# Shaping a minibinder to a helical face of a HEPN domain protein

A serine at the very start of a helix is the landmark of this site, offering both its hydroxyl and its backbone for hydrogen bonding. It belongs to the target, a RiboL-PSP-HEPN domain-containing protein from Alphaproteobacteria, and lies beside a hydrophobic patch rimmed with charges. All structures and outcomes here are computed predictions, with no assay behind them.

Target sequence: MPISENAGASAVKSPFDDLQIDAALVCEFFGVFGRFEYAMKATIYCTGDRYGNALPHWHELKDRLGQPILDVETDRVAKAIAYLLEEPPKVQMFVHGRAEFMERDLDGENSGVKAIEAAKRVRNNLFHGGKHTPHSPPERDTRLIQASLAIIEACLSVDEALKTEFEQQLI

Starting binder: SFQKLKSVDELIKYVKKNFPSEFFDEFLDAAASYKRKNKKDGELSEEGIKEYLKAAKELIQKYISQ

Folding the sequences together gives this model.
């Protein structure tokens, strides 16, 4: 049975009706990234905006962990870095009054910094960019999600304070 | 030896295991750049895959020869 058939069939089509990647994987991705960003804000990887809101400090994460994740021994992590560098996620750009997904090389001092930036792009594209549109094959989206999760795992493996906050029971 | 390896994925694992982190970083960047520059319609051709493998092996050999 479709998961959302009864809820979305009458007035607004559910985005899950056209989802071509595993819904459980997408849910895992959002849960893991949400928890990871909480852990960032609970550690040194927190910054504030001009209104005083706490934000995950991705620049600090890249600066501190880019080189260490290159040294992680796991084949899964090395393959994830390689994939993200070879097949960088697109960036949603504001071009002539509209949002368009554009190919853009990864910037960074090393491949680990580039891989962390790529994982952030995957998160942004799924949260804000509507990966359910026909400009990306589902097997590519699946591979991007899996690689991004491997990068998060690598970051947690090289920063004990971050891992502790990620794994800490909230209540 | 690395010359008998049949894919760039195997070479990535080999370089990671046997070389300093600085070369591994350079190797990943160069291999990624080569692949991006040589894709047609989002993929390498069968000949492009062979040339990619050859180019990756040449990078390793160049490093060893220094």

The binder has 66 residues, and every residue numbered 67 or higher below is the target's. Each variant is made from the reference, the best design so far, and compared with it.

## Helix 2 and the charged rim

The first variant is A32->H, at a helix 2 alanine that rests against the target's L85 and E86. The modelled interaction gets much weaker, and the binder has no reliable placement. An imidazole ring probably needs more room than this close approach allows.

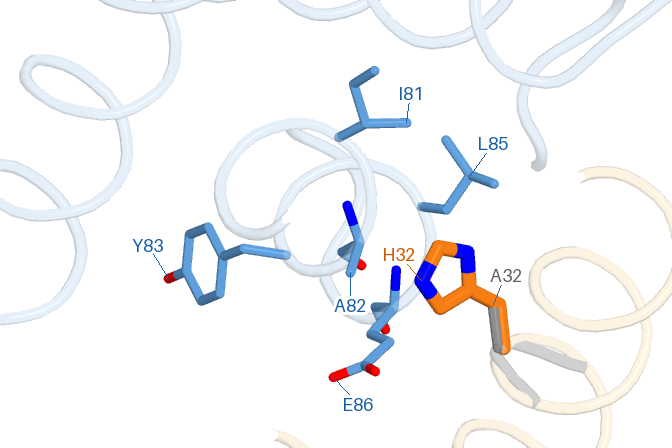
A32->H overlaid on the reference pose near A82, L85 and E86, with the old side chain gray, the new one orange and target residues blue. Dashes in these pictures mark polar contacts in a single prediction; some don't hold up in repeat predictions, and the text doesn't count them.

K16->R + K35->M alters a helix 1 lysine that hydrogen bonds to the backbone of L70 and V72, and a helix 2 lysine paired with E86. The result is a predicted loss, with the pose left uncertain. Methionine cannot form the salt bridge and arginine is bulkier than lysine, but their effects cannot be separated.

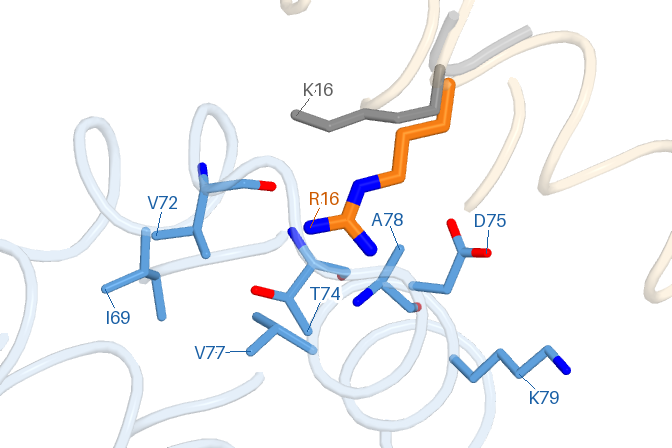
K16->R overlaid on the reference pose beside V72, D75 and A78.

D9->E + D29->E lengthens two acids: D9 on helix 1, which has no lasting contact, and D29 on helix 2, which pairs with the target's K114. The modelled interaction gets stronger, and this becomes the reference. E9 now lies along K79 and forms a salt bridge with it, while E29 adds packing to its bridge with K114. The extra methylene plausibly improves reach in both places, though either could account for the gain.

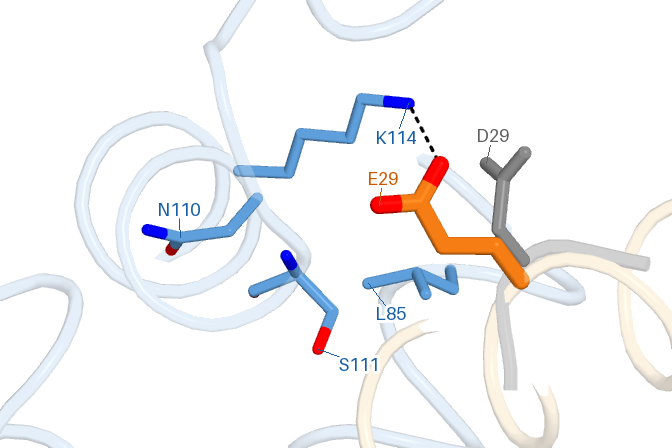
D29->E with L85, S111 and K114.

Next comes D25->E + E29->N. D25 touches L70 and N110 and hydrogen bonds to the side chain and backbone of S111, while E29 holds K114. A large predicted loss follows, and no dependable pose emerges. The longer acid may overshoot S111, and the neutral amide gives up the charge pair.

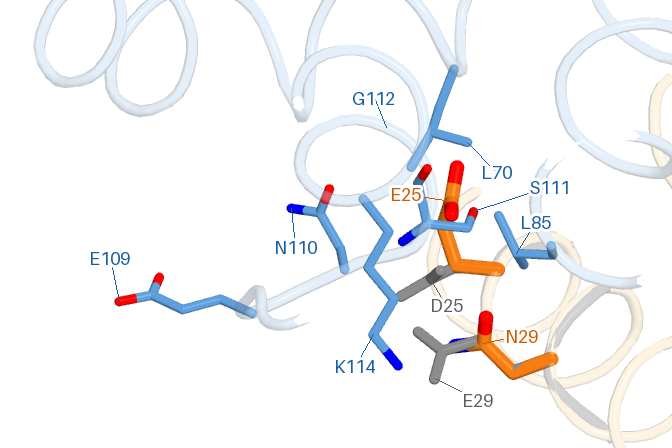
D25->E + E29->N overlaid on the reference pose near L70, S111 and K114.

L28->I + G42->Q changes a helix 2 leucine seated against I81 and A82, plus a loop glycine with no regular target contact. The modelled interaction weakens and the placement becomes doubtful. Branching near the backbone may fit poorly at 28, or the loop may need glycine's flexibility.

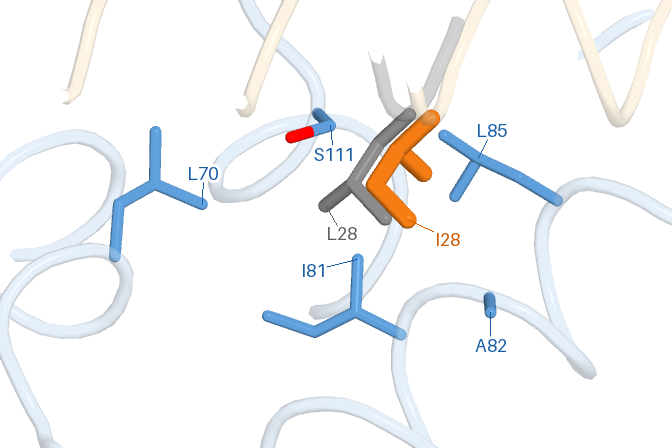
L28->I facing I81, A82 and L85.

E29->P + K35->Q replaces the partners of K114 and E86. The predicted loss is large, with no trustworthy pose. Both charges are gone, and proline is likely to distort helix 2 as well.

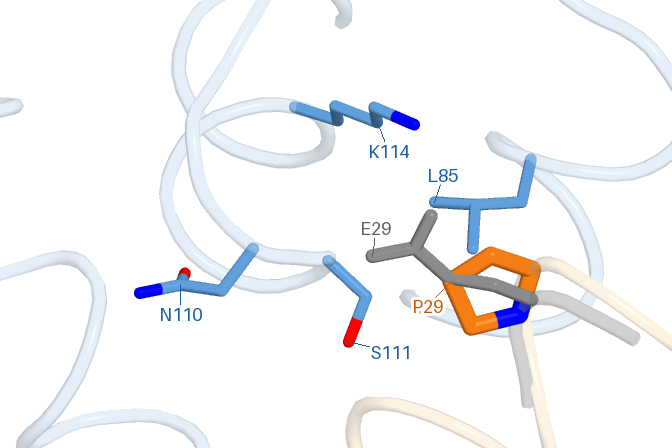
E29->P overlaid on the reference pose near S111 and K114.

E29->K, alone, reverses the charge that pairs with K114. The modelled interaction is far weaker, and the binder finds no settled position. Repulsion between the facing lysines is the natural reading.

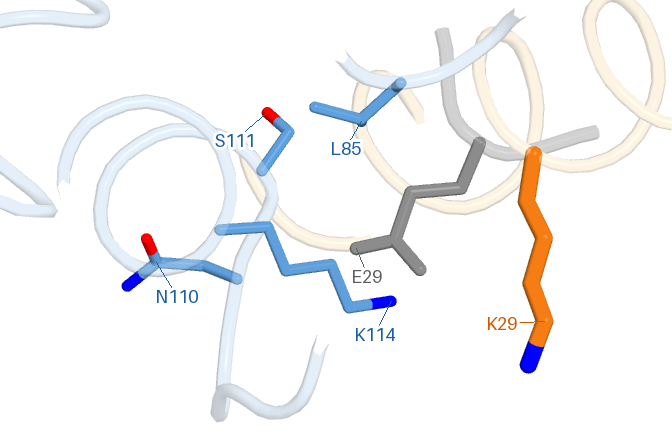
E29->K beside L85, S111 and K114.

D25->S shortens the residue that touches L70 and N110 and hydrogen bonds to S111. This brings a predicted gain and is carried forward. S25 lets go of N110 but keeps L70 and the bonds to S111, and the binder's R36 picks up a salt bridge with D105. A small hydroxyl probably serves here at a lower desolvation cost than a carboxylate.

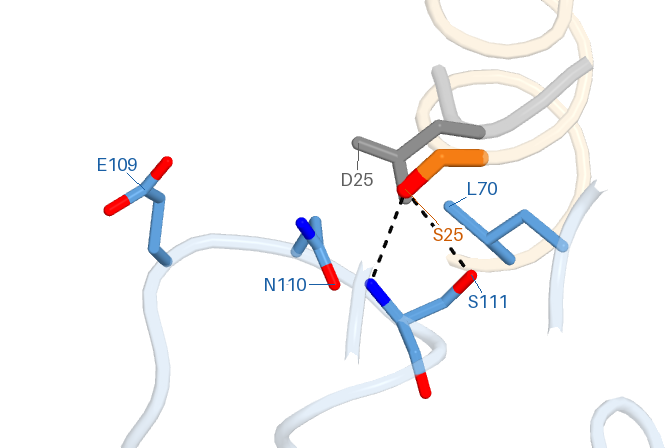
D25->S with L70, N110 and S111.

## Helix 1 and the neighboring turns of helix 2

I12->T changes a helix 1 residue that only grazes A78 and A82. The modelled interaction gets much weaker. T12 has no persistent target contact, but losing so light a touch hardly explains the drop. Isoleucine may also support the packing between the binder's own helices.

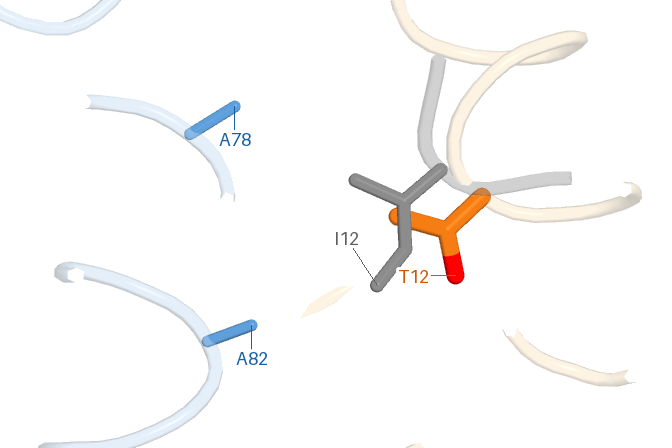
I12->T opposite A78 and A82.

K16->S removes the lysine's hydrogen bond to the L70 backbone. The modelled interaction is essentially unchanged, so the reference stays. S16 brushes V72, E73 and A78, while the binder's I12 settles against A78 and A82 and its K13 against K79. That packing may offset the missing bond.

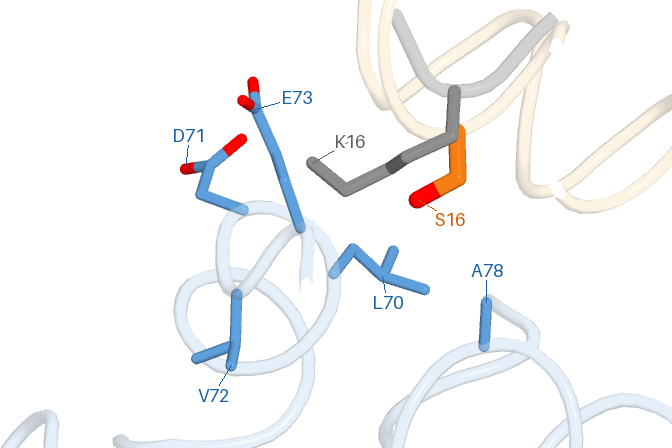
K16->S near L70, V72, E73 and A78.

In S21->N + E29->T, the helix 2 serine is bonded to Q67, and the glutamate contacts L85, the S111 backbone and K114. The outcome is a large predicted loss. N21 touches L70 and bonds to its backbone and to D71, whereas T29 merely skims L85 and K114. S25 also loses its contact with L70, and R36 its contact with E86. The missing salt bridge is a likely contributor, though N21 may share the blame.

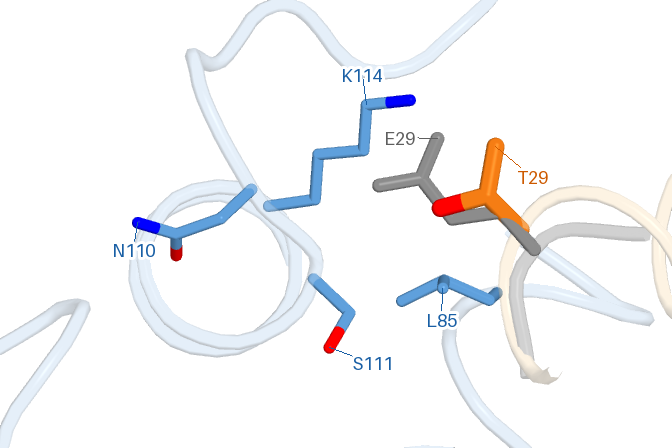
E29->T with L85, S111 and K114.

K13->V replaces a helix 1 lysine that lies against D75 and forms a salt bridge with it. The modelled interaction strengthens, giving a new reference. V13 contacts D75 and K79, and the binder's K17 takes over the bridge. I12 gains contact with A82 and K16 with A78, although R36 lets go of E86, P88 and D105. Valine seems to let helix 1 sit more snugly while a neighbor supplies the charge.

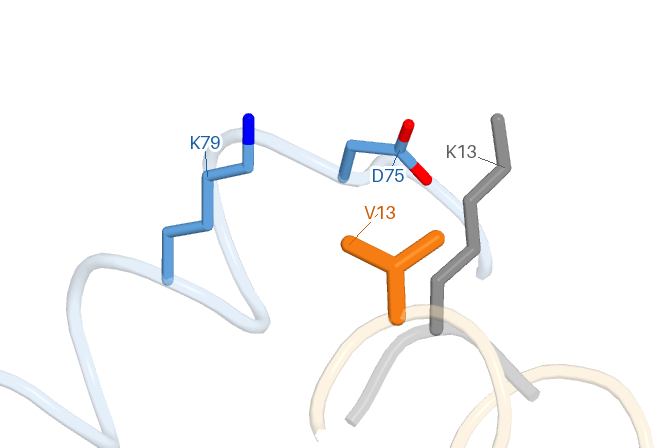
K13->V against D75 and K79.

## The hydrophobic center and its edges

L28->Y puts an aromatic ring where leucine meets I81 and A82. The predicted loss is large, and the pose is unreliable. Tyrosine is probably too big for the space between the helices.

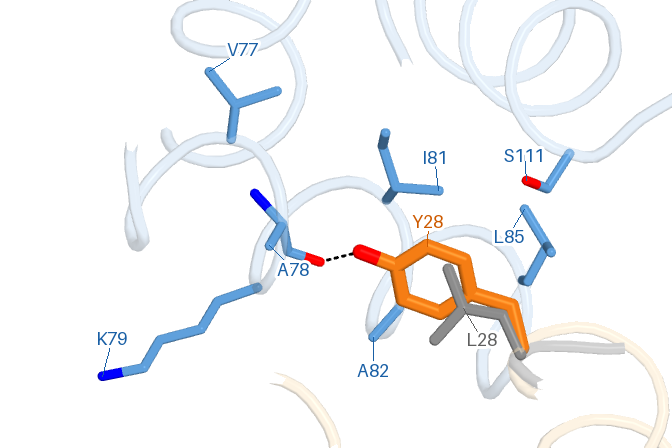
L28->Y among A78, I81, A82 and L85.

G48->E falls on helix 3, where glycine has no sustained contact with the target. The modelled interaction holds about level, and the mutation is not kept. E48 stays clear of the target too. R36 trades a bond to the L85 backbone for contacts with P88 and D105, and K17 loses its bridge to D75, apparently at no net cost.

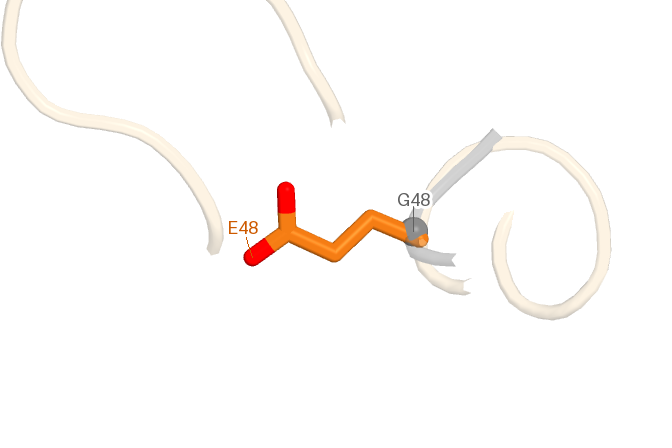
G48->E, with no target residue near enough to draw.

K35->A trims a lysine that now pairs with both E86 and E87. There is no clear predicted change, and the reference stands. A35 still touches E86, while R36 gains contact with E86 and P88, and K16 with D71. The bridges from 35 look dispensable, perhaps because they are exposed to solvent.

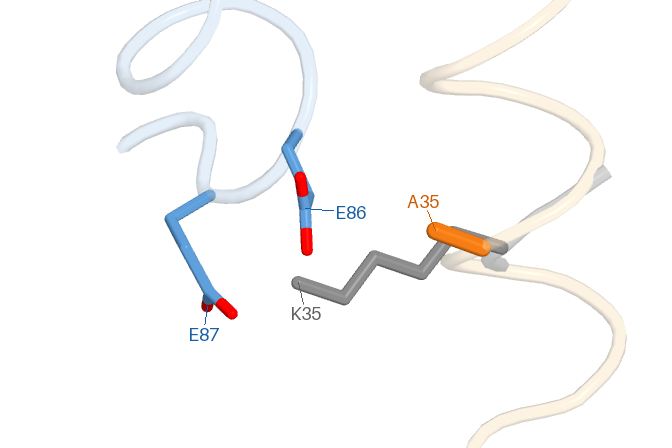
K35->A beside E86 and E87.

K16->S + L28->A shrinks the lysine that meets the L70 backbone and A78, together with the leucine on I81 and A82. A predicted gain makes this the reference. S16 lightly touches V72, E73 and A78, and A28 just reaches L85 and S111. The binder's F24 now contacts I81 and R36 regains P88, while E9 loses its salt bridge to K79. Less bulk may let F24 take over part of leucine's role. K16->S was neutral in an earlier background, which points toward A28 or the combination, but A28 is never tested alone.

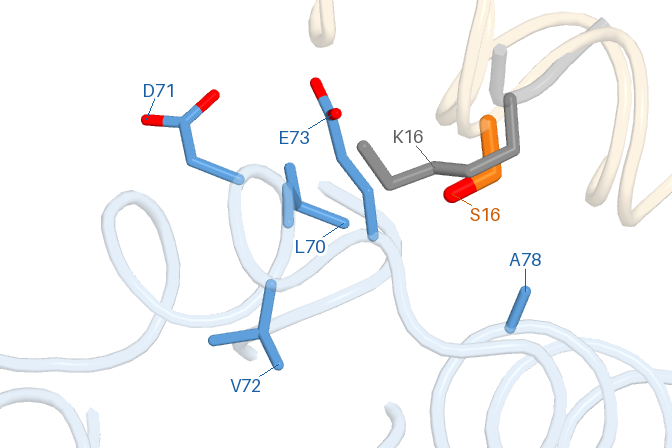
K16->S with L70, V72, E73 and A78.

S21->T + E29->D alters the serine that touches L70 and bonds to Q67 and D71, and the glutamate lying along K114. The modelled interaction gets weaker. T21 keeps L70 and D71 but loses Q67, and D29 keeps the salt bridge without the packing. Either subtraction could explain the result.

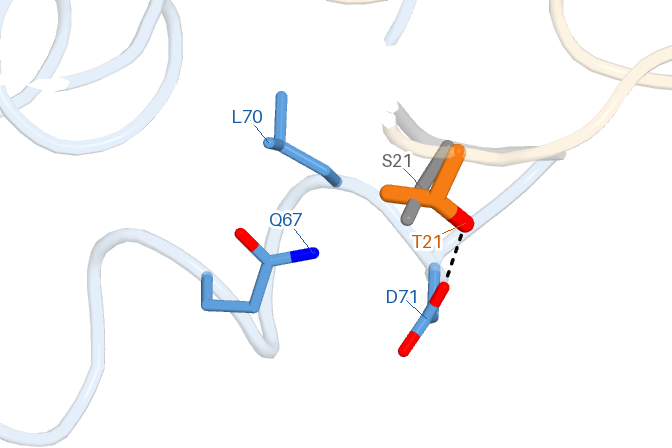
S21->T with Q67, L70 and D71.

E22->K + A28->R changes two helix 2 residues with only glancing contacts, E22 to Q67 and A28 to L85 and S111. The predicted loss is large, and no convincing pose remains. Arginine would bring bulk and charge into a hydrophobic gap, although the reversal at 22 may also matter.

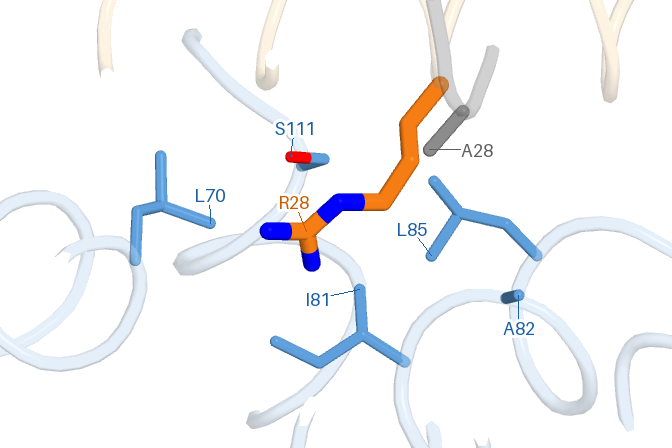
A28->R facing I81, A82, L85 and S111.

E9->K + V13->K places lysines where glutamate touches K79 and valine touches D75 and K79. The modelled interaction weakens sharply, leaving the placement uncertain. Lysine at 13 was tolerated in earlier references, so suspicion falls on K9, or on the combined positive charge facing K79.

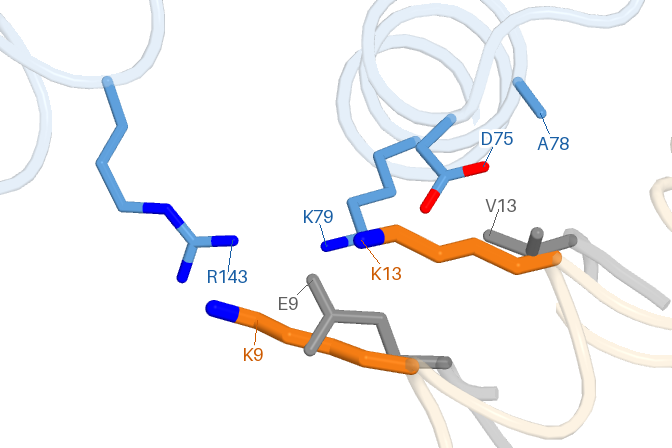
E9->K + V13->K overlaid on the reference pose near D75, A78 and K79.

## The complete interface

The best design overall is the K16->S + L28->A variant, which carries D9->E + K13->V + K16->S + D25->S + L28->A + D29->E relative to the start. Its modelled interaction is much stronger than the starting design's, and its interface is predicted with confidence.

Final binder: SFQKLKSVEELIVYVSKNFPSEFFSEFAEAAASYKRKNKKDGELSEEGIKEYLKAAKELIQKYISQ

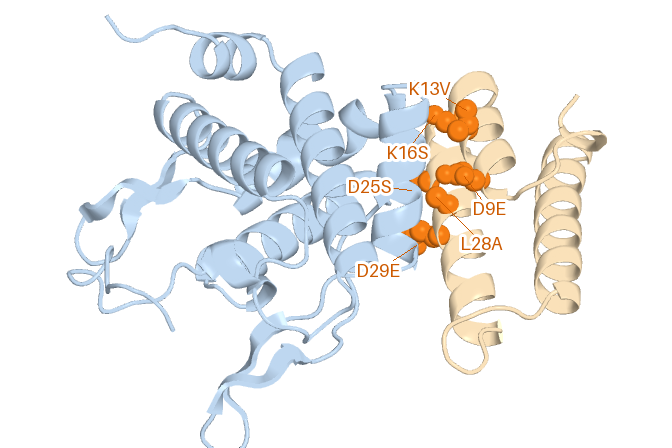
The final complex, with the target pale blue, the binder pale orange and side chains that differ from the start as orange spheres.

The predictions favor a close hydrophobic fit, with the binder's F24 against the target's L70, A78 and I81, I12 against A78 and A82, and V13 against D75 and K79. Small residues suit the surrounding positions: alanine at 28 and 32, and serine at 16. Serines at 21 and 25 supply short hydrogen bonds, the first to Q67 and D71 and the second to S111.

Among the charges, the predictions most consistently favor an acid at 29 facing K114, preferably glutamate. E9 sits well beside K79, and K17, K35, R36 and K39 complement the target's acidic rim, although K35 can be spared. They argue against bulky side chains at 28 or 32, threonine in place of I12, and positive charge opposite K114 and probably K79.